# Nanobody variants against a DUF6957 domain-containing protein

Target, a DUF6957 domain-containing protein from Pseudomonadaceae (possibly a single domain of it): MSQQTARLALLQAPGTAMIGHQLTNAHAIELIAEGFPGRHFCLVRDWIWVDLALPEAVREELNRIPLLPVMLYANCVVTDSLGRFGEGDWVRSTPLVSFTHGCFFETHDTVYALLGHGVRKRAELSAMVKIFRVERE

Starting nanobody: QLQLVESGGGLVQAGGSLRLSCTASGSQPGAGWFRQGPGKEREFVAVISGKDKHIYYVDSVKGRFTISRDNAKNTLYLQMNSLKSEDTAVYYCAAMKQPNGFHYPYWGKGTRVTVSS

Modelled complex:
């Protein structure tokens, strides 16, 4: 199964609306600089909050790190502080560390600013693993 | 920083077996195999993480391929049995930066597997 097929399955899956914040790009960047100094960031639109379906043992291991059993998928990168993704690219995150201010989805390597509204879905961890990008050097 | 070097690729008849190896320059919390067939996007094959408790395969290889690793040697393996022509691809080793992150910033240059009928 290609990653495109796995992405389409996620996009077509049922979900529920999730209300976001109406931040401008500039304001989101300012807030990240204040609240997450020195952190790499990625502003995204058209995002999906994915609750992970996973075995209890995996859930327990995530909690010990700690990580929450949630990943982000976004269809539209607005800007990426490391240049890993171009404007309009899609991205899938690693598991959630914390979610603050209703819009900052923090992972170990990136703070994602969730711009506008999105959707909330459930997916198997095995399905999300199939969705990946090879980052540019 | 982490360097990954694949080996074990080659030409094999359909129904045959190959074992791929990937040696890393240091330890990693998880690692996986990916492949890219002619004219196709790179696709996930298998991943191992979490003290080898968390193993996932793409459906097309379940029951035929086995991922494992020797953490003392920083070596990842893919045992490929019952090979089919559609398994022809360049196989890449990739490593995670953190446990159970399922994100792969580190990649090898690949090893070619050709399955003839």
């Amino acid at each position: 199964m290609s990653q495109q097929t796995a992405r389409l399955a996620l996009l077509q899956a049922p979900g529920t609306a999730m209300i976001g914040h109406q931040l401008t790009n500039a304001h989101a960047i300012e807030l990240i600089a204040e609240g997450f100094p020195g952190r790499h960031f990625c502003l995204v639109r058209d995002w999906i909050w994915v609750d992970l379906a996973l075995p209890e043992a995996v859930r327990e291991e995530l909690n010990r790190i700690p990580l929450l059993p949630v990943m982000l998928y976004a269809n539209c990168v607005v800007t990426d502080s490391l240049g890993r993704f171009g404007e309009g690219d899609w991205v899938r995150s690693t598991p959630l560390v914390s979610f603050t201010h209703g819009c900052f989805f923090e992972t170990h390597d990136t703070v994602y600013a969730l711009l506008g509204h999105g959707v909330r879905k459930r997916a198997e961890l095995s399905a999300m693993v199939k969705i990946f990008r090879v980052e540019r050097e | 920083q982490l360097q990954l070097v694949e080996s074990g690729g080659g030409l094999v008849q359909a129904g045959g077996s190959l074992r791929l190896s990937c040696t890393a320059s240091g330890s990693q919390p998880g690692a996986g195999w990916f492949r890219q067939g002619p004219g196709k996007e790179r696709e996930f094959v298998a991943v191992i993480s979490g003290k080898d408790k968390h193993i996932y395969y793409v459906d097309s290889v379940k029951g035929r391929f086995t991922i494992s690793r020797d953490n003392a040697k920083n070596t990842l393996y893919l045992q490929m049995n019952s090979l089919k022509s559609e398994d022809t691809a360049v196989y890449y080793c990739a490593a995670m930066k953190q446990p159970n992150g399922f994100h792969y910033p580190y990649w090898g240059k690949g090893t070619r597997v050709t399955v003839s009928s």

The site includes two helical stretches of the target, one bearing V58, E61, L62 and I65, the other L125, S126, V129 and K130. Target loops add R92, T94, H108, D109, F132 and E135. Numbering is sequential along each chain and follows no antibody scheme.

All structures and binding changes come from a computational model, and none is measured. Each variant is built on and compared with the current lead, initially the starting nanobody, and every replacement is in the binder.

## 1. Position 50

G to D at position 50 is predicted to weaken binding. The glycine only grazes target E61, and the aspartate variant cannot be placed reliably. A larger, negative side chain beside that glutamate may cause crowding or repulsion. Glycine stays.

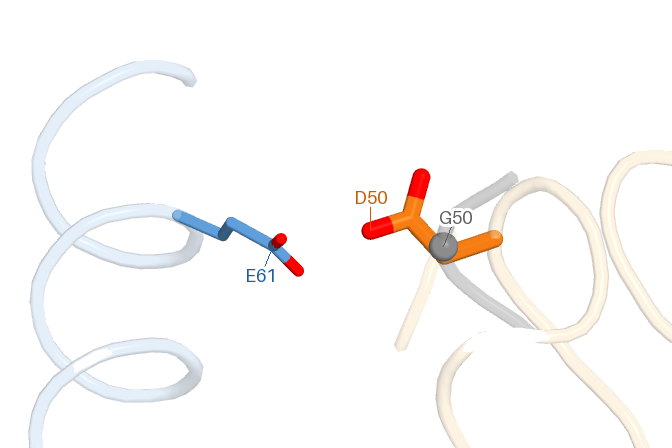
G to D at position 50 near target E61, with the old side chain gray, the new one orange and the target blue. Dashes in these pictures mark polar contacts in a single prediction; the description keeps to bonds found in a majority of the models.

## 2. Positions 54 and 102

Together, H to S at position 54 and F to E at position 102 are predicted to weaken binding greatly. Binder H54 lies against target V58 and hydrogen-bonds to E61, while binder F102 rests on target L125 and V129. The variant has no dependable pose, and the loss cannot be divided between the replacements. Neither is kept.

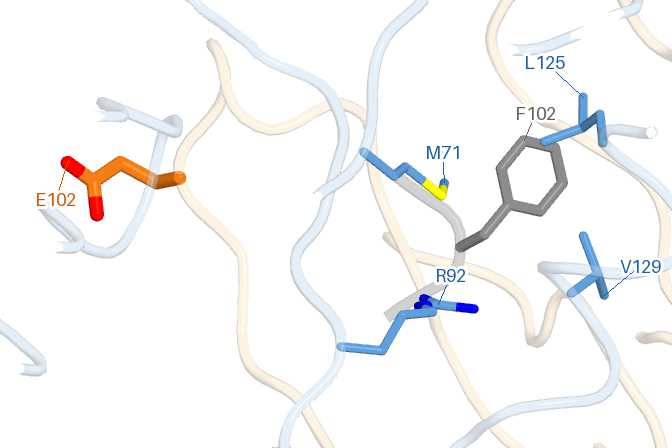
F to E at position 102, overlaid on the earlier pose, with target M71, R92, L125 and V129.

## 3. Position 100

N to V at position 100 is predicted to strengthen binding greatly. The asparagine hydrogen-bonds to target E61, whereas valine packs against both E61 and L62. A small nonpolar group probably suits the leucine and the carbon stem of the glutamate better than an amide does.

Elsewhere, binder H103 shifts its hydrogen bond from target E135 to D109, binder R42 leaves target F132, and binder K62 approaches the similarly charged target K130. This variant becomes the current lead.

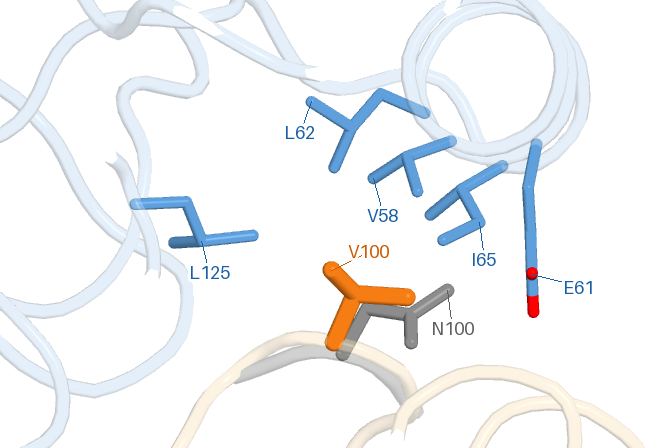
N to V at position 100, with target V58, E61, L62 and I65.

## 4. Position 102

With F to Q at position 102, binding is predicted to weaken sharply. Besides covering target L125 and V129, binder F102 makes a backbone hydrogen bond to target R92. Glutamine could in principle keep that bond, yet no reliable complex emerges, which suggests that the hydrophobic ring matters. Phenylalanine stays.

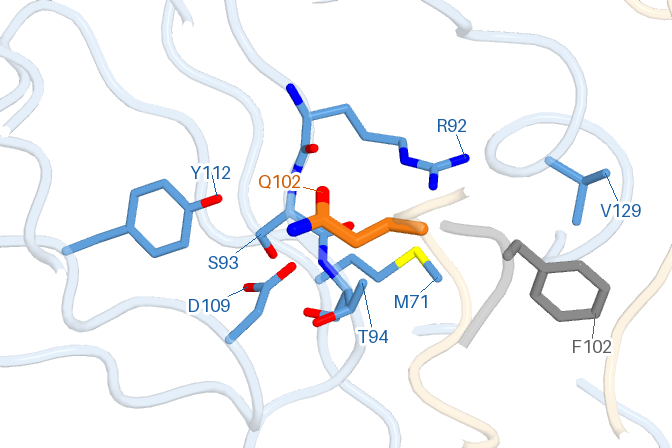
F to Q at position 102, overlaid on the earlier pose, with target M71, R92, T94 and V129.

## 5. Position 98

Q to Y at position 98 is predicted to leave binding essentially unchanged. Glutamine both touches and hydrogen-bonds to target H108, while tyrosine retains only the packing. Its broader surface may offset the lost bond. The current lead keeps glutamine.

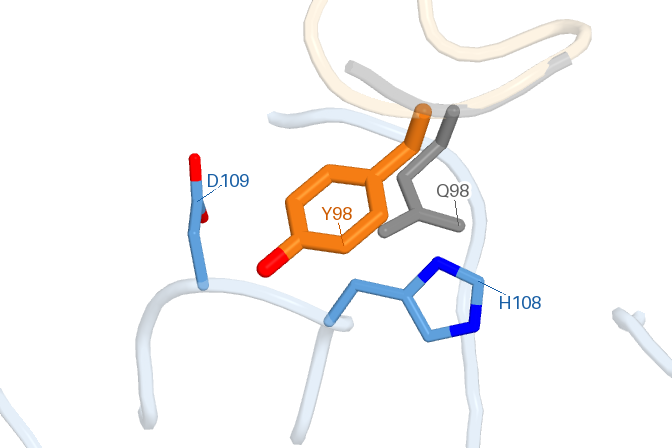
Q to Y at position 98, with target H108 and D109.

## 6. Position 102

F to E at position 102 is predicted to weaken binding severely. The ring that covers target L125 and V129 gives way to a carboxylate, and the pose becomes uncertain. Burying a charge on that nonpolar patch is probably costly. The replacement is thus damaging even without the change at position 54, and it is dropped.

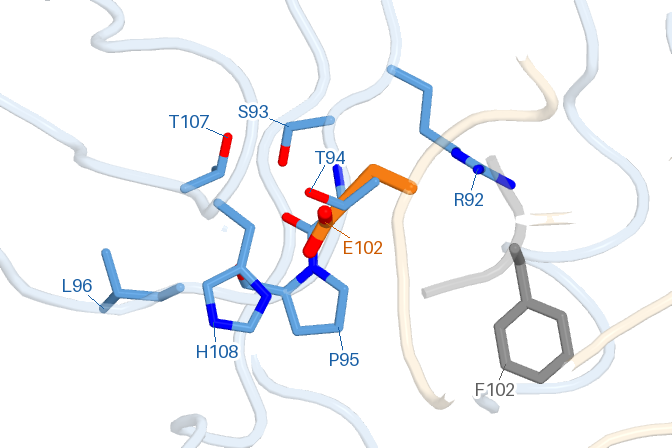
F to E at position 102, overlaid on the earlier pose, with target R92, T94, P95 and H108.

## 7. Positions 55 and 98

Combining I to D at position 55 with Q to Y at position 98 is predicted to strengthen binding. Neither residue at 55 contacts the target consistently, and tyrosine again meets target H108 without a hydrogen bond. Binder H103 regains its bond to target E135, and binder Y104 settles against target F132.

Since the tyrosine alone is neutral, the gain seems to require D55, by itself or in combination, although no direct contact explains why. Both replacements enter the current lead.

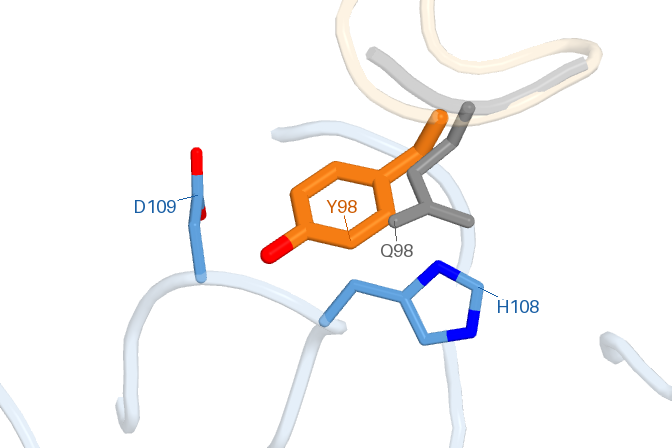
Q to Y at position 98, beside target H108 and D109.

## 8. Positions 98 and 103

Y to T at position 98 with H to N at position 103 is predicted to weaken binding greatly. Threonine still touches target H108. Asparagine stays against target T94 but bonds to D109, giving up the histidine's contacts with target E135. Binder Y104 and W107 also leave target F132. The lost packing may contribute, but neither replacement is isolated. Both are discarded.

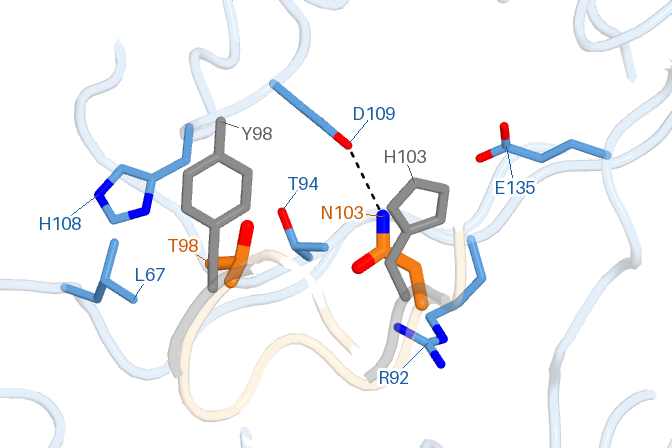
Y to T at position 98 and H to N at position 103, with target T94, H108, D109 and E135.

## 9. Position 98

After Y to H at position 98, binding is predicted to weaken sharply. Histidine remains against target H108 and even adds a hydrogen bond to D109. However, binder Y104 loses target F132, which binder F44 now touches, and binder R42 loses its backbone bond to target Q3. These wider shifts may outweigh the new bond. Tyrosine is retained.

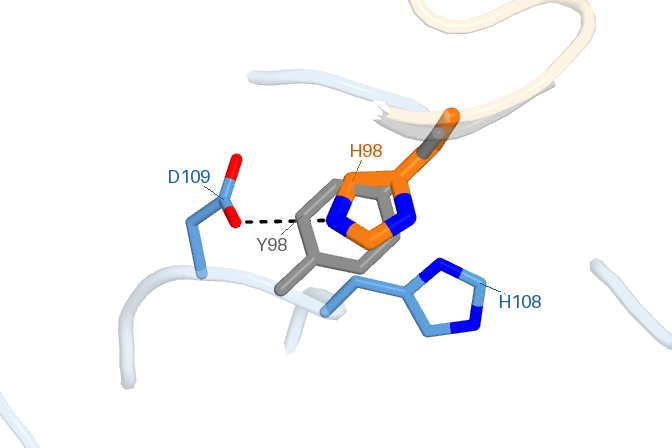
Y to H at position 98, with target H108 and D109.

## 10. Positions 56 and 98

Y to N at position 56 and Y to F at position 98 are jointly predicted to weaken binding greatly. Binder Y56 spans target L125, S126 and V129, but asparagine reaches only S126. Phenylalanine contacts target H108 and D109, while hydrogen bonds from binder R42 and H54 disappear. Poorer coverage of the helix is a plausible but unisolated cause. The current lead stands.

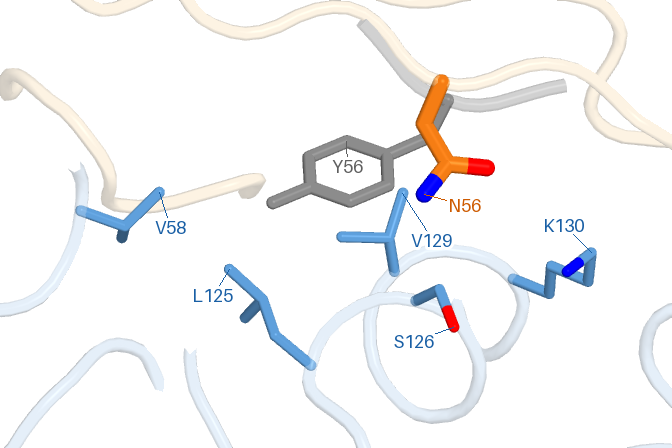
Y to N at position 56, with target L125, S126 and V129.

## 11. Positions 102 and 104

Pairing F to K at position 102 with Y to R at position 104 is predicted to weaken binding severely. Binder F102 meets target L125 and V129, and binder Y104 meets target F132. With both rings replaced, no trustworthy arrangement is found. Flexible, positive side chains probably suit these hydrophobic partners poorly. Both rings stay.

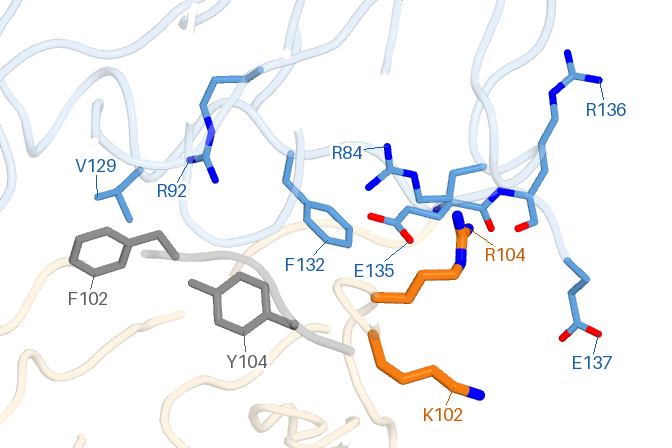
F to K at position 102 and Y to R at position 104, overlaid on the earlier pose, with target R92, V129, F132 and E135.

## 12. Positions 98 and 102

With Y to F at position 98 and F to S at position 102, binding is predicted to weaken greatly. The complex is too uncertain to assign contacts. Serine is presumably too small and polar to cover target L125 and V129, though removing the tyrosine hydroxyl near target H108 may also contribute. The pair is dropped.

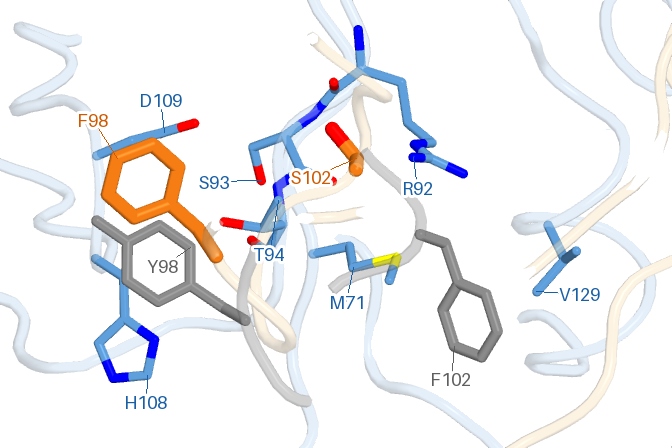
Y to F at position 98 and F to S at position 102, overlaid on the earlier pose, with target R92, H108 and V129.

## 13. Position 98

Y to M at position 98 is predicted to weaken binding. Methionine preserves the contact with target H108 and also reaches L67, so the contacts do not explain the decline. The current lead is unchanged.

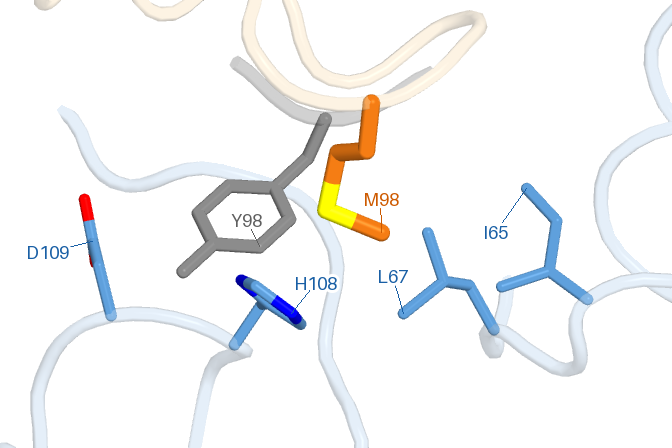
Y to M at position 98, with target I65, L67, H108 and D109.

## 14. Positions 98 and 100

Y to A at position 98 plus V to Y at position 100 is predicted to weaken binding. Alanine scarcely reaches target H108. The new tyrosine keeps valine's partners, adds target V58 and hydrogen-bonds to E61. However, binder D52 now nears the like charge of target E61, and binder R42 and Y104 lose contacts. Either replacement could be responsible, and neither is carried forward.

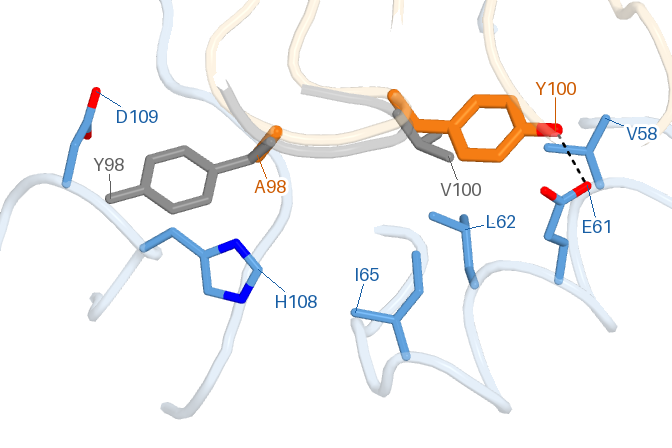
Y to A at position 98 and V to Y at position 100, with target V58, E61, L62 and H108.

## 15. Position 104

Y to F at position 104 is predicted to weaken binding sharply. Only a hydroxyl is removed, yet the ring no longer rests steadily on target F132. Binder R42 and H54 lose hydrogen bonds, and binder Y56 leaves target V129. The hydroxyl has no evident target partner, so it may instead help position the binder's loop. Tyrosine stays.

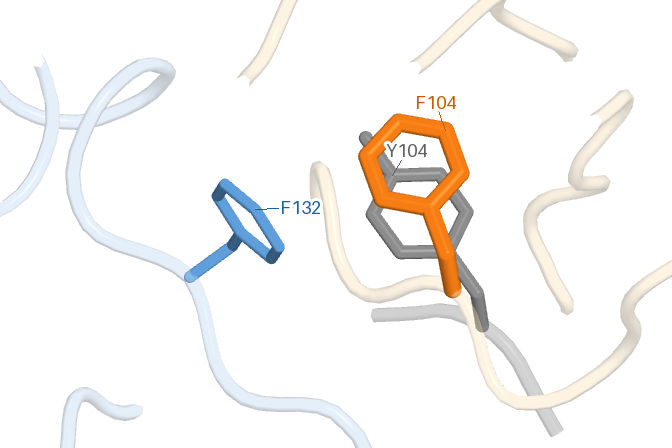
Y to F at position 104, with target F132.

## 16. Positions 56 and 104

Made together, Y to T at position 56 and Y to I at position 104 are predicted to weaken binding greatly. The variant has no well-defined placement. Shorter, branched side chains probably cannot reproduce the rings' coverage of target L125, S126, V129 and F132, although their separate effects are unknown. Both tyrosines remain.

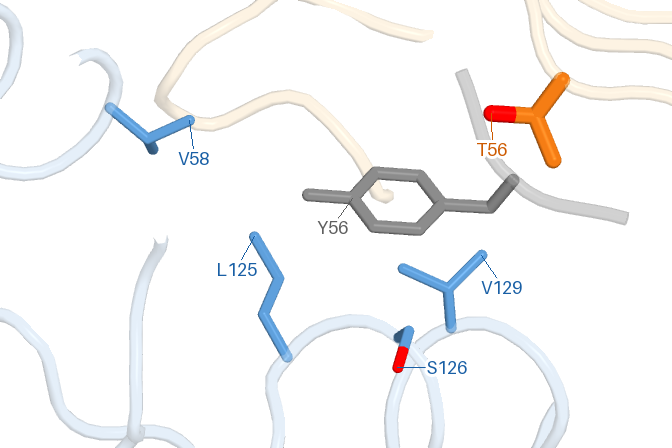
Y to T at position 56, overlaid on the earlier pose, with target V58, L125, S126 and V129.

## 17. Position 102

F to Q at position 102, now in a binder carrying D55 and Y98, is predicted to weaken binding severely. As in variant 4, removing the ring from target L125 and V129 leaves the pose unresolved. The intervening replacements apparently cannot compensate, and phenylalanine is kept.

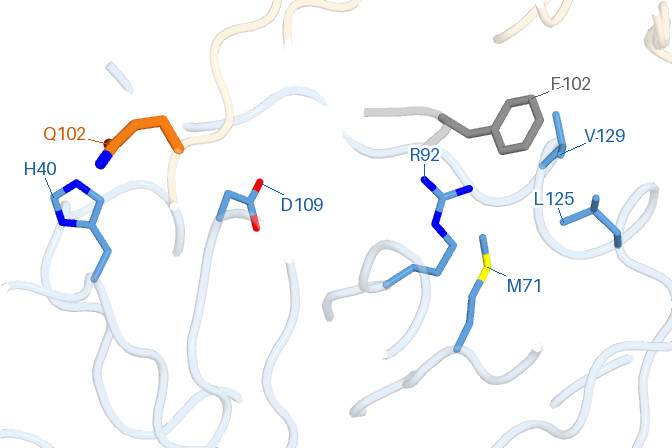
F to Q at position 102, overlaid on the earlier pose, with target M71, R92, L125 and V129.

## 18. Position 99

With P to T at position 99, binding is predicted to weaken. Both residues lie against target I65, and threonine adds a hydrogen bond to target E61. Proline restricts the backbone, so losing its hold on the loop may cost more than the bond returns. Proline stays.

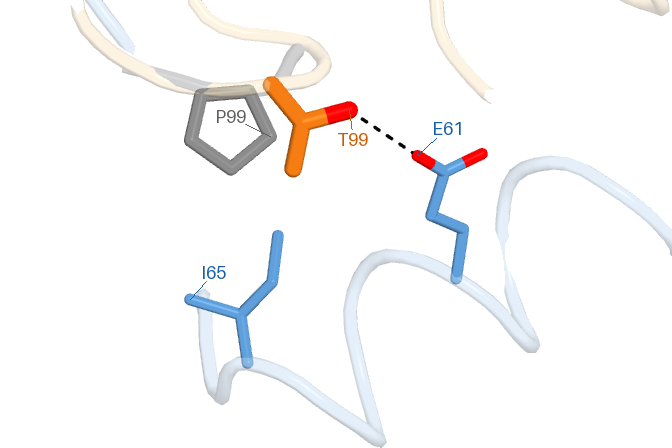
P to T at position 99, with target E61 and I65.

## Final design and target preferences

Variant 7 is the best overall. It carries I to D at position 55, Q to Y at position 98 and N to V at position 100. Its interface is modelled with confidence, and it is predicted to bind much more strongly than the start.

Final nanobody: QLQLVESGGGLVQAGGSLRLSCTASGSQPGAGWFRQGPGKEREFVAVISGKDKHDYYVDSVKGRFTISRDNAKNTLYLQMNSLKSEDTAVYYCAAMKYPVGFHYPYWGKGTRVTVSS

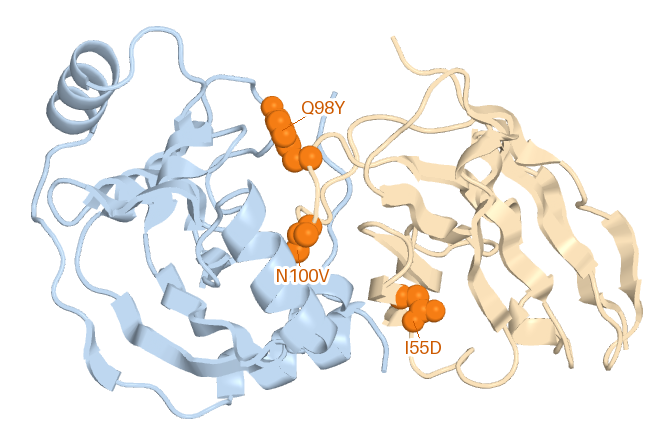
The final complex, with the target pale blue, the binder pale orange and side chains that differ from the start as orange spheres.

The predictions favor aromatic coverage of the target's hydrophobic surfaces. Binder F102 and Y56 cover target L125 and V129, while binder Y104, F34 and W107 gather around target F132. Single replacements give the clearest support to phenylalanine at 102 and to tyrosine, hydroxyl included, at 104.

Along the target helix bearing E61, L62 and I65, they favor compact nonpolar residues: valine at binder position 100 and proline at 99. At 98, tyrosine roughly matches glutamine and outperforms histidine and methionine, and the best design pairs it with aspartate at 55. Binder H54 and H103 hydrogen-bond to target E61 and E135, respectively, and binder D59 forms a salt bridge with target K130, though none of these is tested alone.

The predictions argue against polar or charged residues at 102, aspartate at 50 and, less certainly, smaller side chains at 56. They also discourage trading packing or loop rigidity for a hydrogen bond, since the favored residues at 98, 99 and 100 each outperform an alternative that makes one.